# Reshaping a nanobody against a sulfur carrier protein

A tyrosine flanked by glutamates marks this site on the molybdopterin synthase sulfur carrier subunit from Protostomia. Nearby lie a hydrophobic patch and an arginine on a helix. All structures and binding effects described here are predicted by a model, and none is an experimental result.

Target sequence: MSVDVHVLLFAKCRELAKTSTATINVPSEILASELLEKLVEKFDLTSIKDNIILALNEVYIENLNDRIVLKKGDEIAIIPPISGG

Starting nanobody: ELQLVESGGGLVQAGGSLTVSCAASGFTISSYLTGWSRQAPGKERELVAGIDRRGGTHYADTVKGRFTISRDNAKNTLYLQMNSLKPEDTAMYYCARIDLDKEYGDIYPYWGQGTQVTVSG

Predicted structure:
């Protein structure tokens, strides 16, 4: 089963993806590591993938071994390494 | 008026432990994405630990398993417990509030003045 979710892309992730927001169709139950892989491929984030932070509805996804349950309209935030100038 | 005041830094031997604290005022820390960053001489500032509004945490790979972020909402204070310290952890440690602008995809960090952690050995 698949659902549509909103993706929010910040800073370097927005630059690589060439958009700050998107809607994607993903499995409604998915391993966090598999979700990360799909997002990296979809949005061309390979160069920073090891340092990406994911959040589901403003809650960090802490462990890539976790199984994530997604609902229609969920927000996935993709946050790059935060560096100060 | 937003303020973040770090304390607890110092000199510690390699393999030792240290806890740094951040007293926040002008906002409620549990209502924002907050965390700790560090900047070593000659390097860019990097976020090492974050804690979200619901208490979920994230750590940089370089500190995962050694550092623990936590907060005390009654004291409006953020903590970073640092264990198994290495000379490469030597840096100025900054408390941060991180605002995400969903509309434009921008990140706006607010930093304190920092507290120095020096690991010898």
């Amino acid at each position: 089963m698949s659902v549509d979710v909103h993706v929010l892309l910040f800073a370097k992730c927005r630059e690589l993806a060439k958009t700050s927001t998107a809607t994607i169709n993903v499995p409604s139950e998915i391993l966090a590591s598999e979700l990360l892989e799909k997002l990296v491929e979809k949005f061309d984030l390979t160069s920073i993938k090891d340092n990406i932070i994911l959040a589901l509805n403003e809650v960090y996804i802490e462990n890539l071994n976790d199984r994530i349950v997604l609902k229609k309209g969920d927000e996935i935030a993709i946050i790059p390494p935060i560096s100060g100038g | 008026e937003l303020q973040l005041v770090e304390s607890g830094g110092g000199l510690v031997q390699a393999g030792g432990s240290l806890t740094v604290s951040c007293a926040a005022s002008g906002f409620t820390i549990s209502s924002y994405l907050t965390g700790w960053s560090r900047q070593a001489p000659g390097k860019e500032r990097e976020l090492v630990a974050g804690i979200d509004r619901r208490g979920g945490t994230h750590y940089a790979d370089t500190v995962k398993g050694r550092f623990t972020i936590s907060r005390d909402n009654a004291k409006n204070t953020l903590y970073l417990q640092m264990n198994s310290l290495k000379p490469e952890d030597t840096a100025m440690y900054y408390c941060a509030r991180i605002d995400l602008d969903k509309e434009y995809g921008d990140i706006y960090p607010y930093w304190g003045q920092g507290t120095q952690v020096t690991v010898s050995g």

Numbering is sequential along each chain rather than by an antibody scheme. Every replacement is in the binder, whose recognition loops are CDR1, CDR2 and CDR3. Each trial modifies the baseline, the best design so far, and only improvements carry forward.

## G50M, D52W, K102L and D106I

What follows from G50M and D52W in CDR2, with K102L and D106I in CDR3? Predicted binding is weaker, and no reliable pose emerges. The hydrophobic replacements cannot form the salt bridges from K102 to target E58 and E75, or from D106 to target R14, though added bulk near target Y60 may also matter.

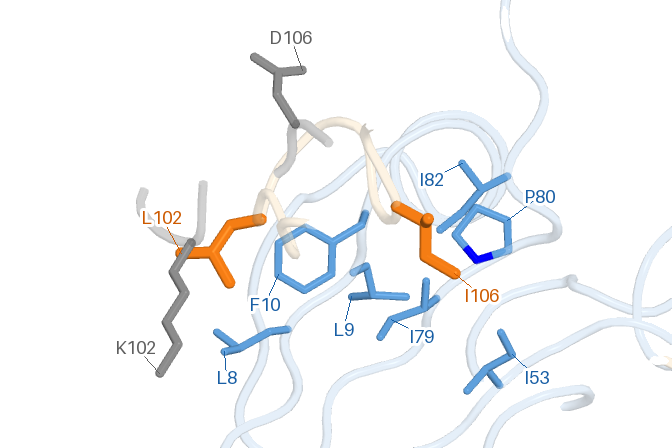
K102L and D106I, overlaid on the earlier pose near target L8, F10 and I82, with old side chains gray, new ones orange and target residues blue. In every panel, a dashed line is a polar contact in that particular model; the text goes by what most predictions agree on, which may be fewer bonds.

## T57P and G105D

How do T57P in CDR2 and G105D in CDR3 fare? The pair scores below the baseline and cannot be placed confidently. Proline lacks the groups threonine can use to donate hydrogen bonds to target E62, while aspartate may disturb G105's backbone bonds to target A11 and R14.

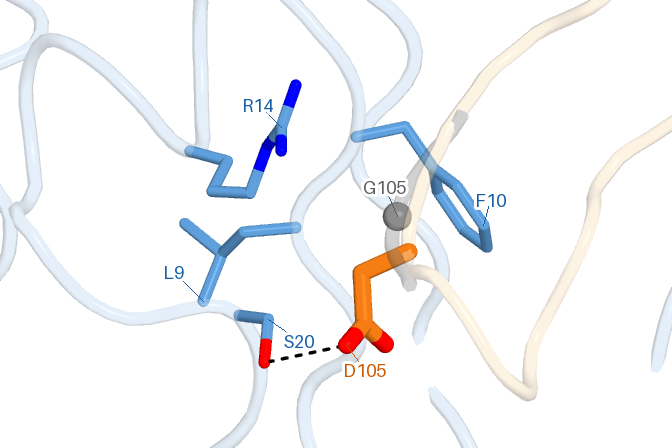
G105D beside target F10, R14 and S20.

## I107F

What does I107F do in CDR3? Predicted binding is reduced, leaving the pose uncertain. Isoleucine nestles among target F10, A11, P80 and I82, where a rigid aromatic ring probably fits poorly.

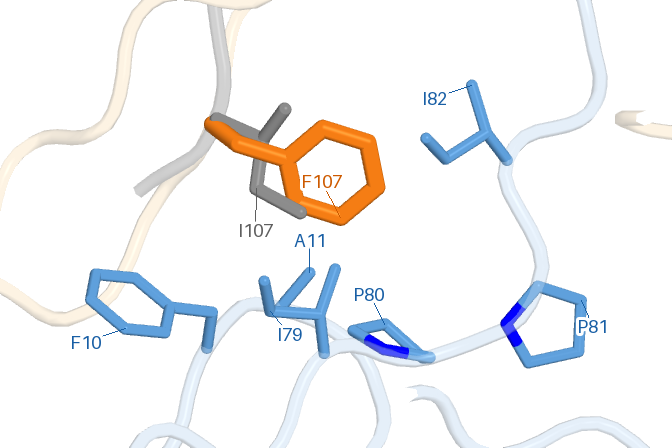
I107F among target F10, A11, P80 and I82.

## L33F and D106E

What happens with L33F in CDR1 and D106E in CDR3? Predicted binding is stronger, and this becomes the baseline. Leucine only grazes target Y60, whereas phenylalanine rests against both Y60 and E58. The longer E106 keeps the salt bridge to target R14, although binder T57 loses its backbone bond to target E62. Either replacement could supply the gain.

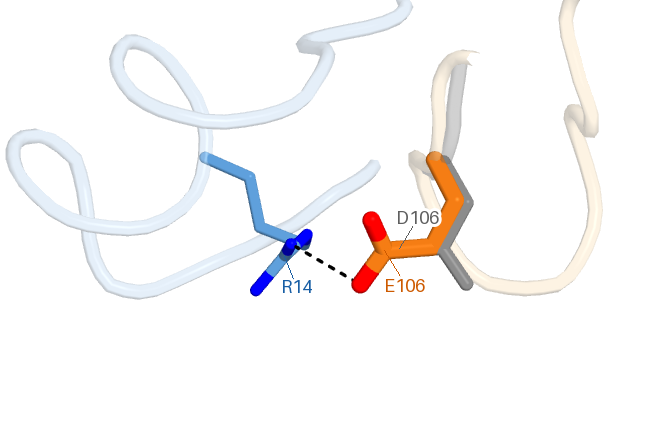
D106E beside target R14.

## K102N

How does K102N in CDR3 compare? It scores below the baseline. Asparagine still lies against target L8 but gives up the salt bridges to E58 and E75, suggesting that the positive charge matters. A new backbone hydrogen bond from binder E103 to target S20 does not compensate.

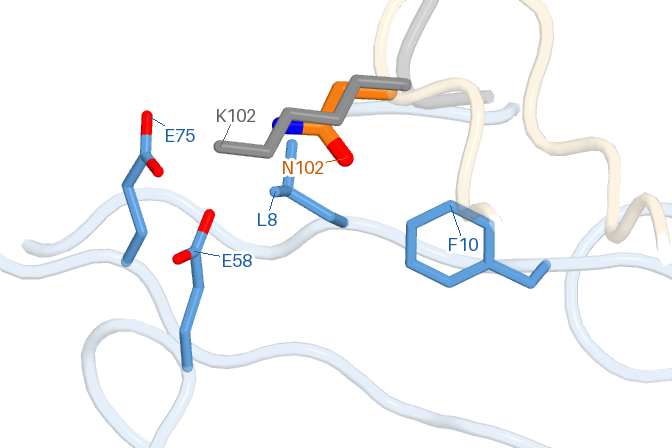
K102N near target L8, E58 and E75.

## I51Y, D52Y, K102V and G105L

What comes of I51Y and D52Y in CDR2, plus K102V and G105L in CDR3? The predicted effect is negative. L105 keeps its backbone bonds and adds packing against target L9, F10 and S20, while Y52 meets target Y60 and E62. Losing K102's salt bridges and D52's hydrogen bond to Y60 plausibly outweighs that packing.

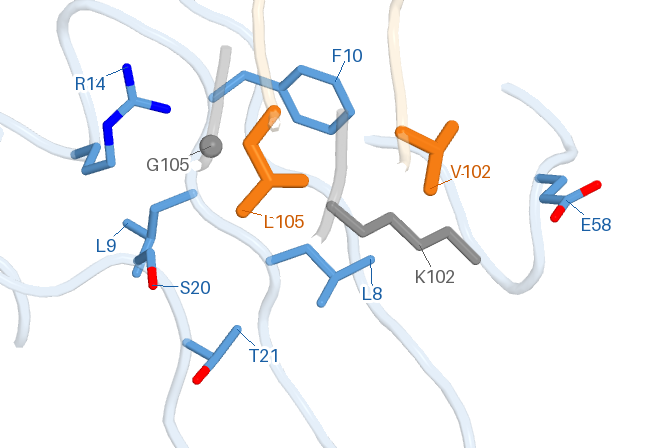
G105L and K102V near target L9, F10, S20 and E58.

## I51V, T57F, L100M and G105V

Where do I51V and T57F in CDR2, with L100M and G105V in CDR3, lead? The variant is expected to be a weaker binder and has no dependable pose. Branched valine may strain the backbone beside target A11, or methionine may fit target F10 and I79 less well than leucine.

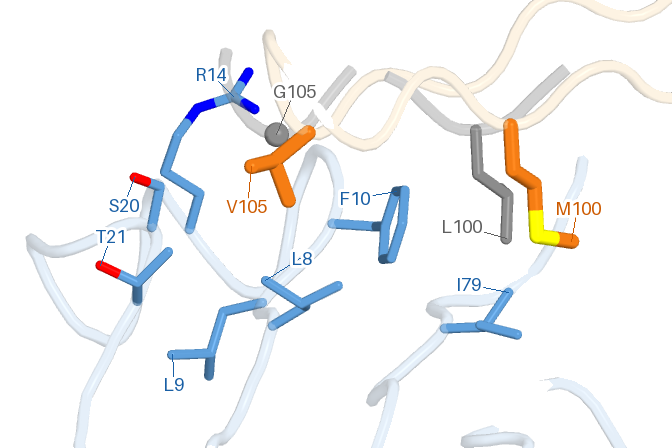
G105V and L100M near target F10, R14 and I79.

## P109V

Does P109V in CDR3 change anything? Predicted binding is improved, so valine joins the baseline. Proline makes no lasting target contact, while valine brushes target I82 and binder I107 loses its packing there. These contacts do not explain the gain.

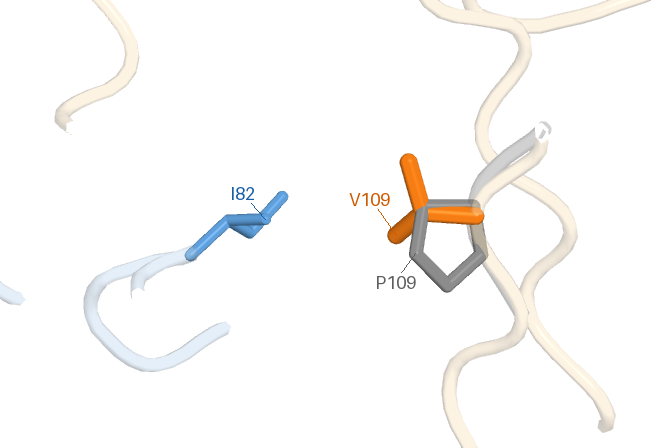
P109V beside target I82.

## S31D

What does S31D in CDR1 bring? Predicted binding is essentially unchanged, and serine stays. Neither side chain steadily touches the target, which probably explains why the added charge matters little.

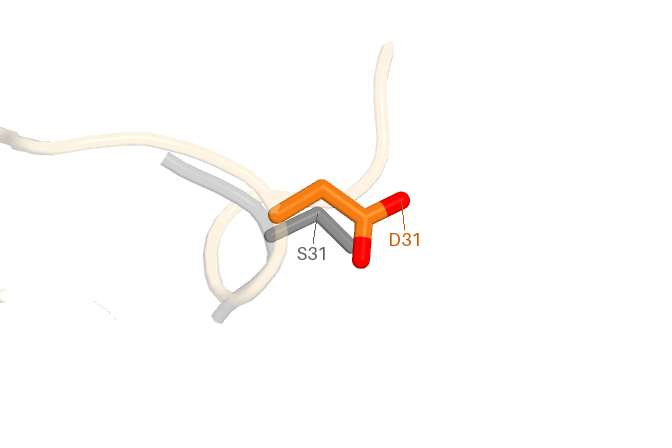
S31D, with no target residue close enough to draw.

## F33I and D52S

How do F33I in CDR1 and D52S in CDR2 perform together? They score about level with the baseline and are not kept. Small S52 hydrogen-bonds to the backbone of target E58 as well as Y60, and binder R54 gains a backbone bond to E58. However, I33 no longer reaches E58, and binder H58 and Y59 release target E62, so gains and losses may cancel.

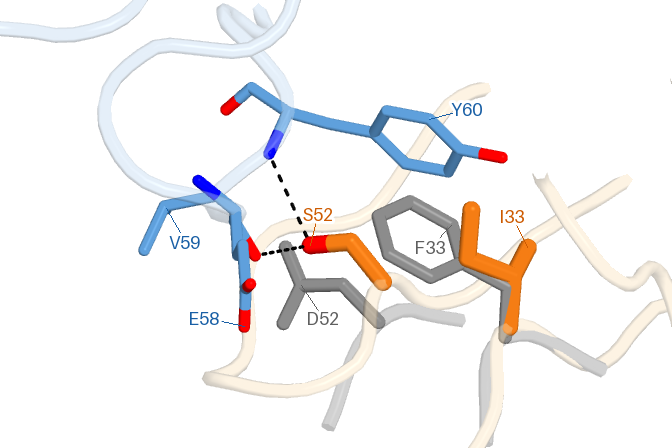
D52S and F33I beside target E58, V59 and Y60.

## S31D, F33I, T34N and V109P

What if S31D, F33I and T34N in CDR1 accompany V109P in CDR3? Predicted binding is far weaker. D31 and N34 make no steady contact, I33 only skims target Y60, and binder H58 and Y59 lose target E62. Packing against target I82 increases, yet undoing the favorable valine may contribute to the drop.

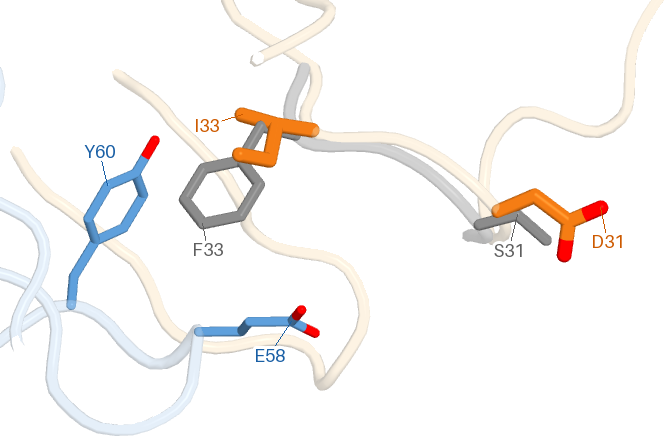
F33I and S31D with target E58 and Y60.

## R53S and R54G

What is the effect of R53S and R54G in CDR2? The design scores below the baseline. The short replacements give up R53's salt bridge to target E58 and R54's packing against target V59, and contacts with target E62 rearrange. Removing positive charge beside this acidic stretch is a likely cost.

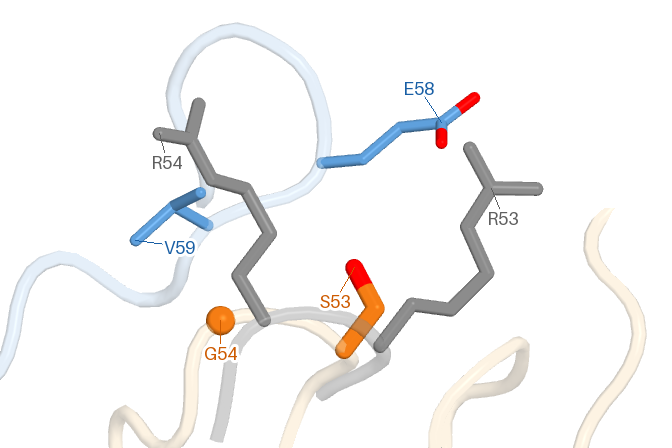
R53S and R54G beside target E58 and V59.

## H58Y

How does H58Y in CDR2 fare? Predicted binding is reduced. Both rings lie against target I53 and Y60, but only histidine also hydrogen-bonds to E62. Binder Y59 and K64 lose their links to that glutamate too, suggesting that the larger ring unsettles a polar network.

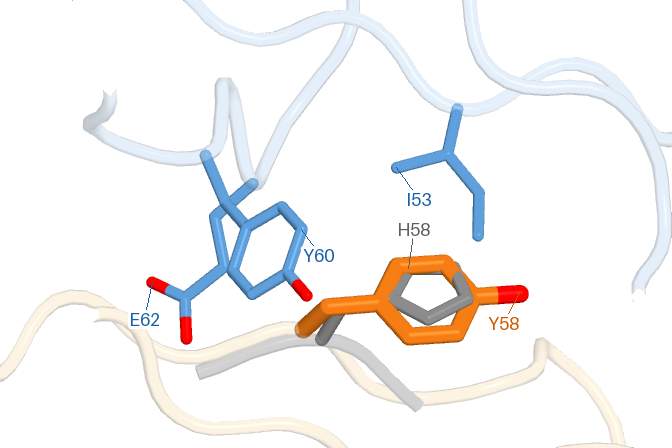
H58Y among target I53, Y60 and E62.

## D101S and I107F

What results from pairing D101S with I107F in CDR3? The variant scores far below the baseline, with no trustworthy pose. D101 only brushes target F10, whereas I107 sits against F10, A11 and P80. Phenylalanine is the likelier cause, given its earlier result alone, but serine may contribute.

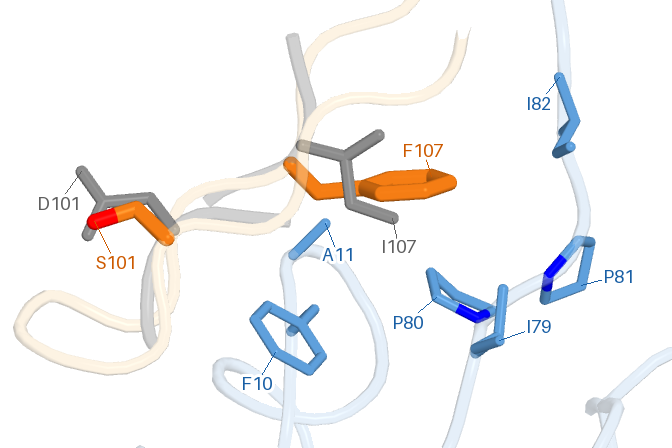
I107F and D101S near target F10, A11 and P80.

## D52F

What does D52F do in CDR2? Its predicted effect is strongly negative. Phenylalanine touches target Y60 but cannot reproduce aspartate's hydrogen bond to its backbone. Binder F33, R54 and H58 also lose contacts, so the ring probably displaces its neighbors.

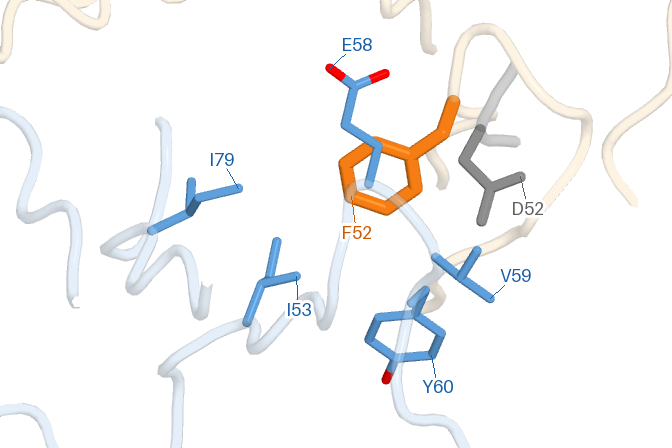
D52F near target E58, V59 and Y60.

## L100Y and I107L

How do L100Y and I107L in CDR3 compare with the baseline? Predicted binding is weaker. Tyrosine retains the packing against target F10 and I79, but L107 misses target A11, and binder H58 and Y59 lose target E62. Shape appears to matter on this patch, although neither replacement is isolated.

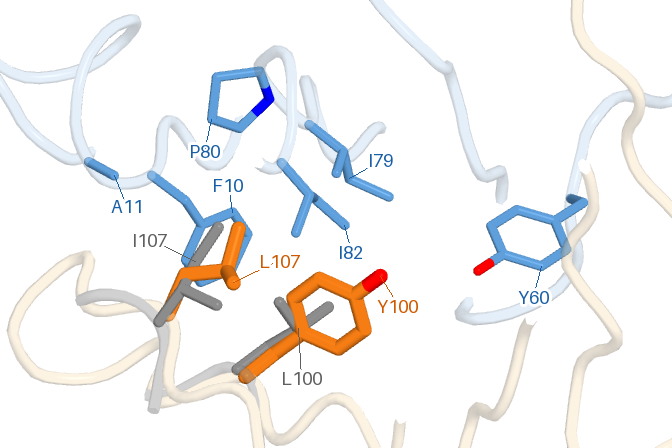
I107L and L100Y near target F10, A11, I79 and P80.

## G50E, I98F, E103D and G105A

What happens when G50E in CDR2 joins I98F, E103D and G105A in CDR3? This is expected to be a much weaker binder, and its placement is unresolved. Side chains appear where glycines lie near target Y60 and A11, and a ring replaces the isoleucine against target I82. Crowding is plausible, but its source is unclear.

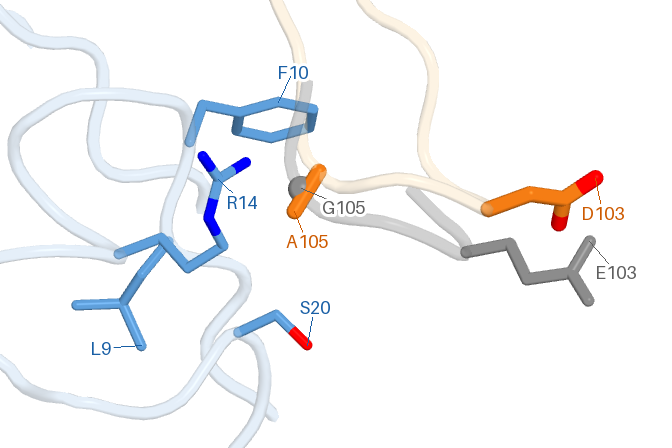
G105A and E103D near target F10, R14 and S20.

## T28S, F33I, D52S and T57H

What do T28S and F33I in CDR1, with D52S and T57H in CDR2, produce? Predicted binding is stronger, and all are kept. H57 hydrogen-bonds to target E62 through backbone and side chain, where threonine made only glancing contact. Binder S52, R54 and G55 bond to the backbone of target E58 and Y60, while I33 packs less and H58 releases E62.

Because F33I with D52S scores about level with the same baseline, the gain seems to need the other replacements. T57H is the likelier contributor, since position 28 has no steady target contact.

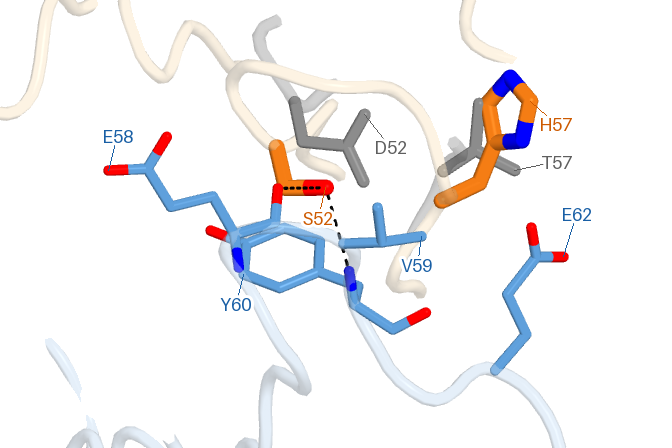
D52S and T57H along target E58, V59, Y60 and E62.

## G56A and K102R

How do G56A in CDR2 and K102R in CDR3 fare? Predicted binding is sharply reduced. Arginine keeps the salt bridge to target E75 but loses E58 and F10. Alanine presses against target Y60, while binder S52 and R54 lose hydrogen bonds to the target backbone. Either enlargement could upset a close fit.

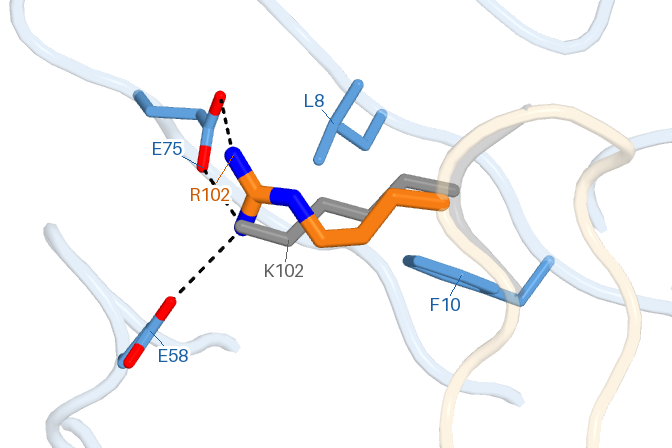
K102R near target L8, F10, E58 and E75.

## The resulting design

The best design carries T28S, L33I, D52S, T57H, D106E and P109V. It scores far above the start, and its predicted interface is moderately confident.

Final sequence: ELQLVESGGGLVQAGGSLTVSCAASGFSISSYITGWSRQAPGKERELVAGISRRGGHHYADTVKGRFTISRDNAKNTLYLQMNSLKPEDTAMYYCARIDLDKEYGEIYVYWGQGTQVTVSG

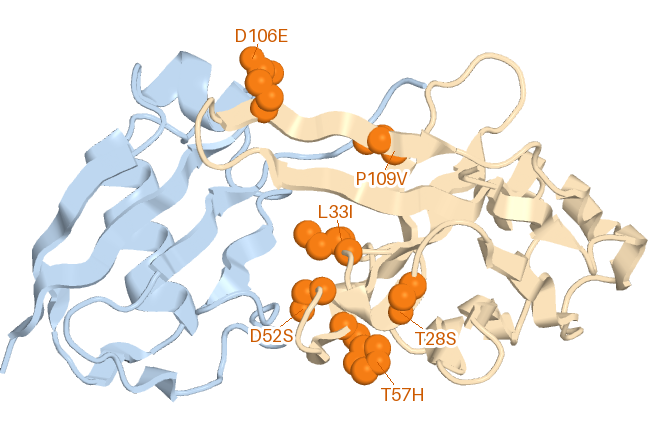
The final complex, with the target pale blue, the binder pale orange and side chains that differ from the start as orange spheres.

## What this target wants

Along target E58 to E62, the predictions favor a close, hydrogen-bonding CDR2: a small polar residue at 52, arginine at 53 for E58, histidine at 57 for E62, and histidine at 58 against I53 and Y60.

In CDR3, they favor aliphatic I98, L100 and I107 over target F10, I79, P80 and I82. Lysine at 102 bridges target E58 and E75, the backbone of G105 meets target A11 and R14, and an acid at 106 pairs with R14.

The predictions most clearly disfavor phenylalanine at binder positions 52 and 107, tyrosine at 58 and loss of the charge at 102. Enlarging glycines 50, 56 or 105 also looks risky, though that evidence comes only from combined replacements.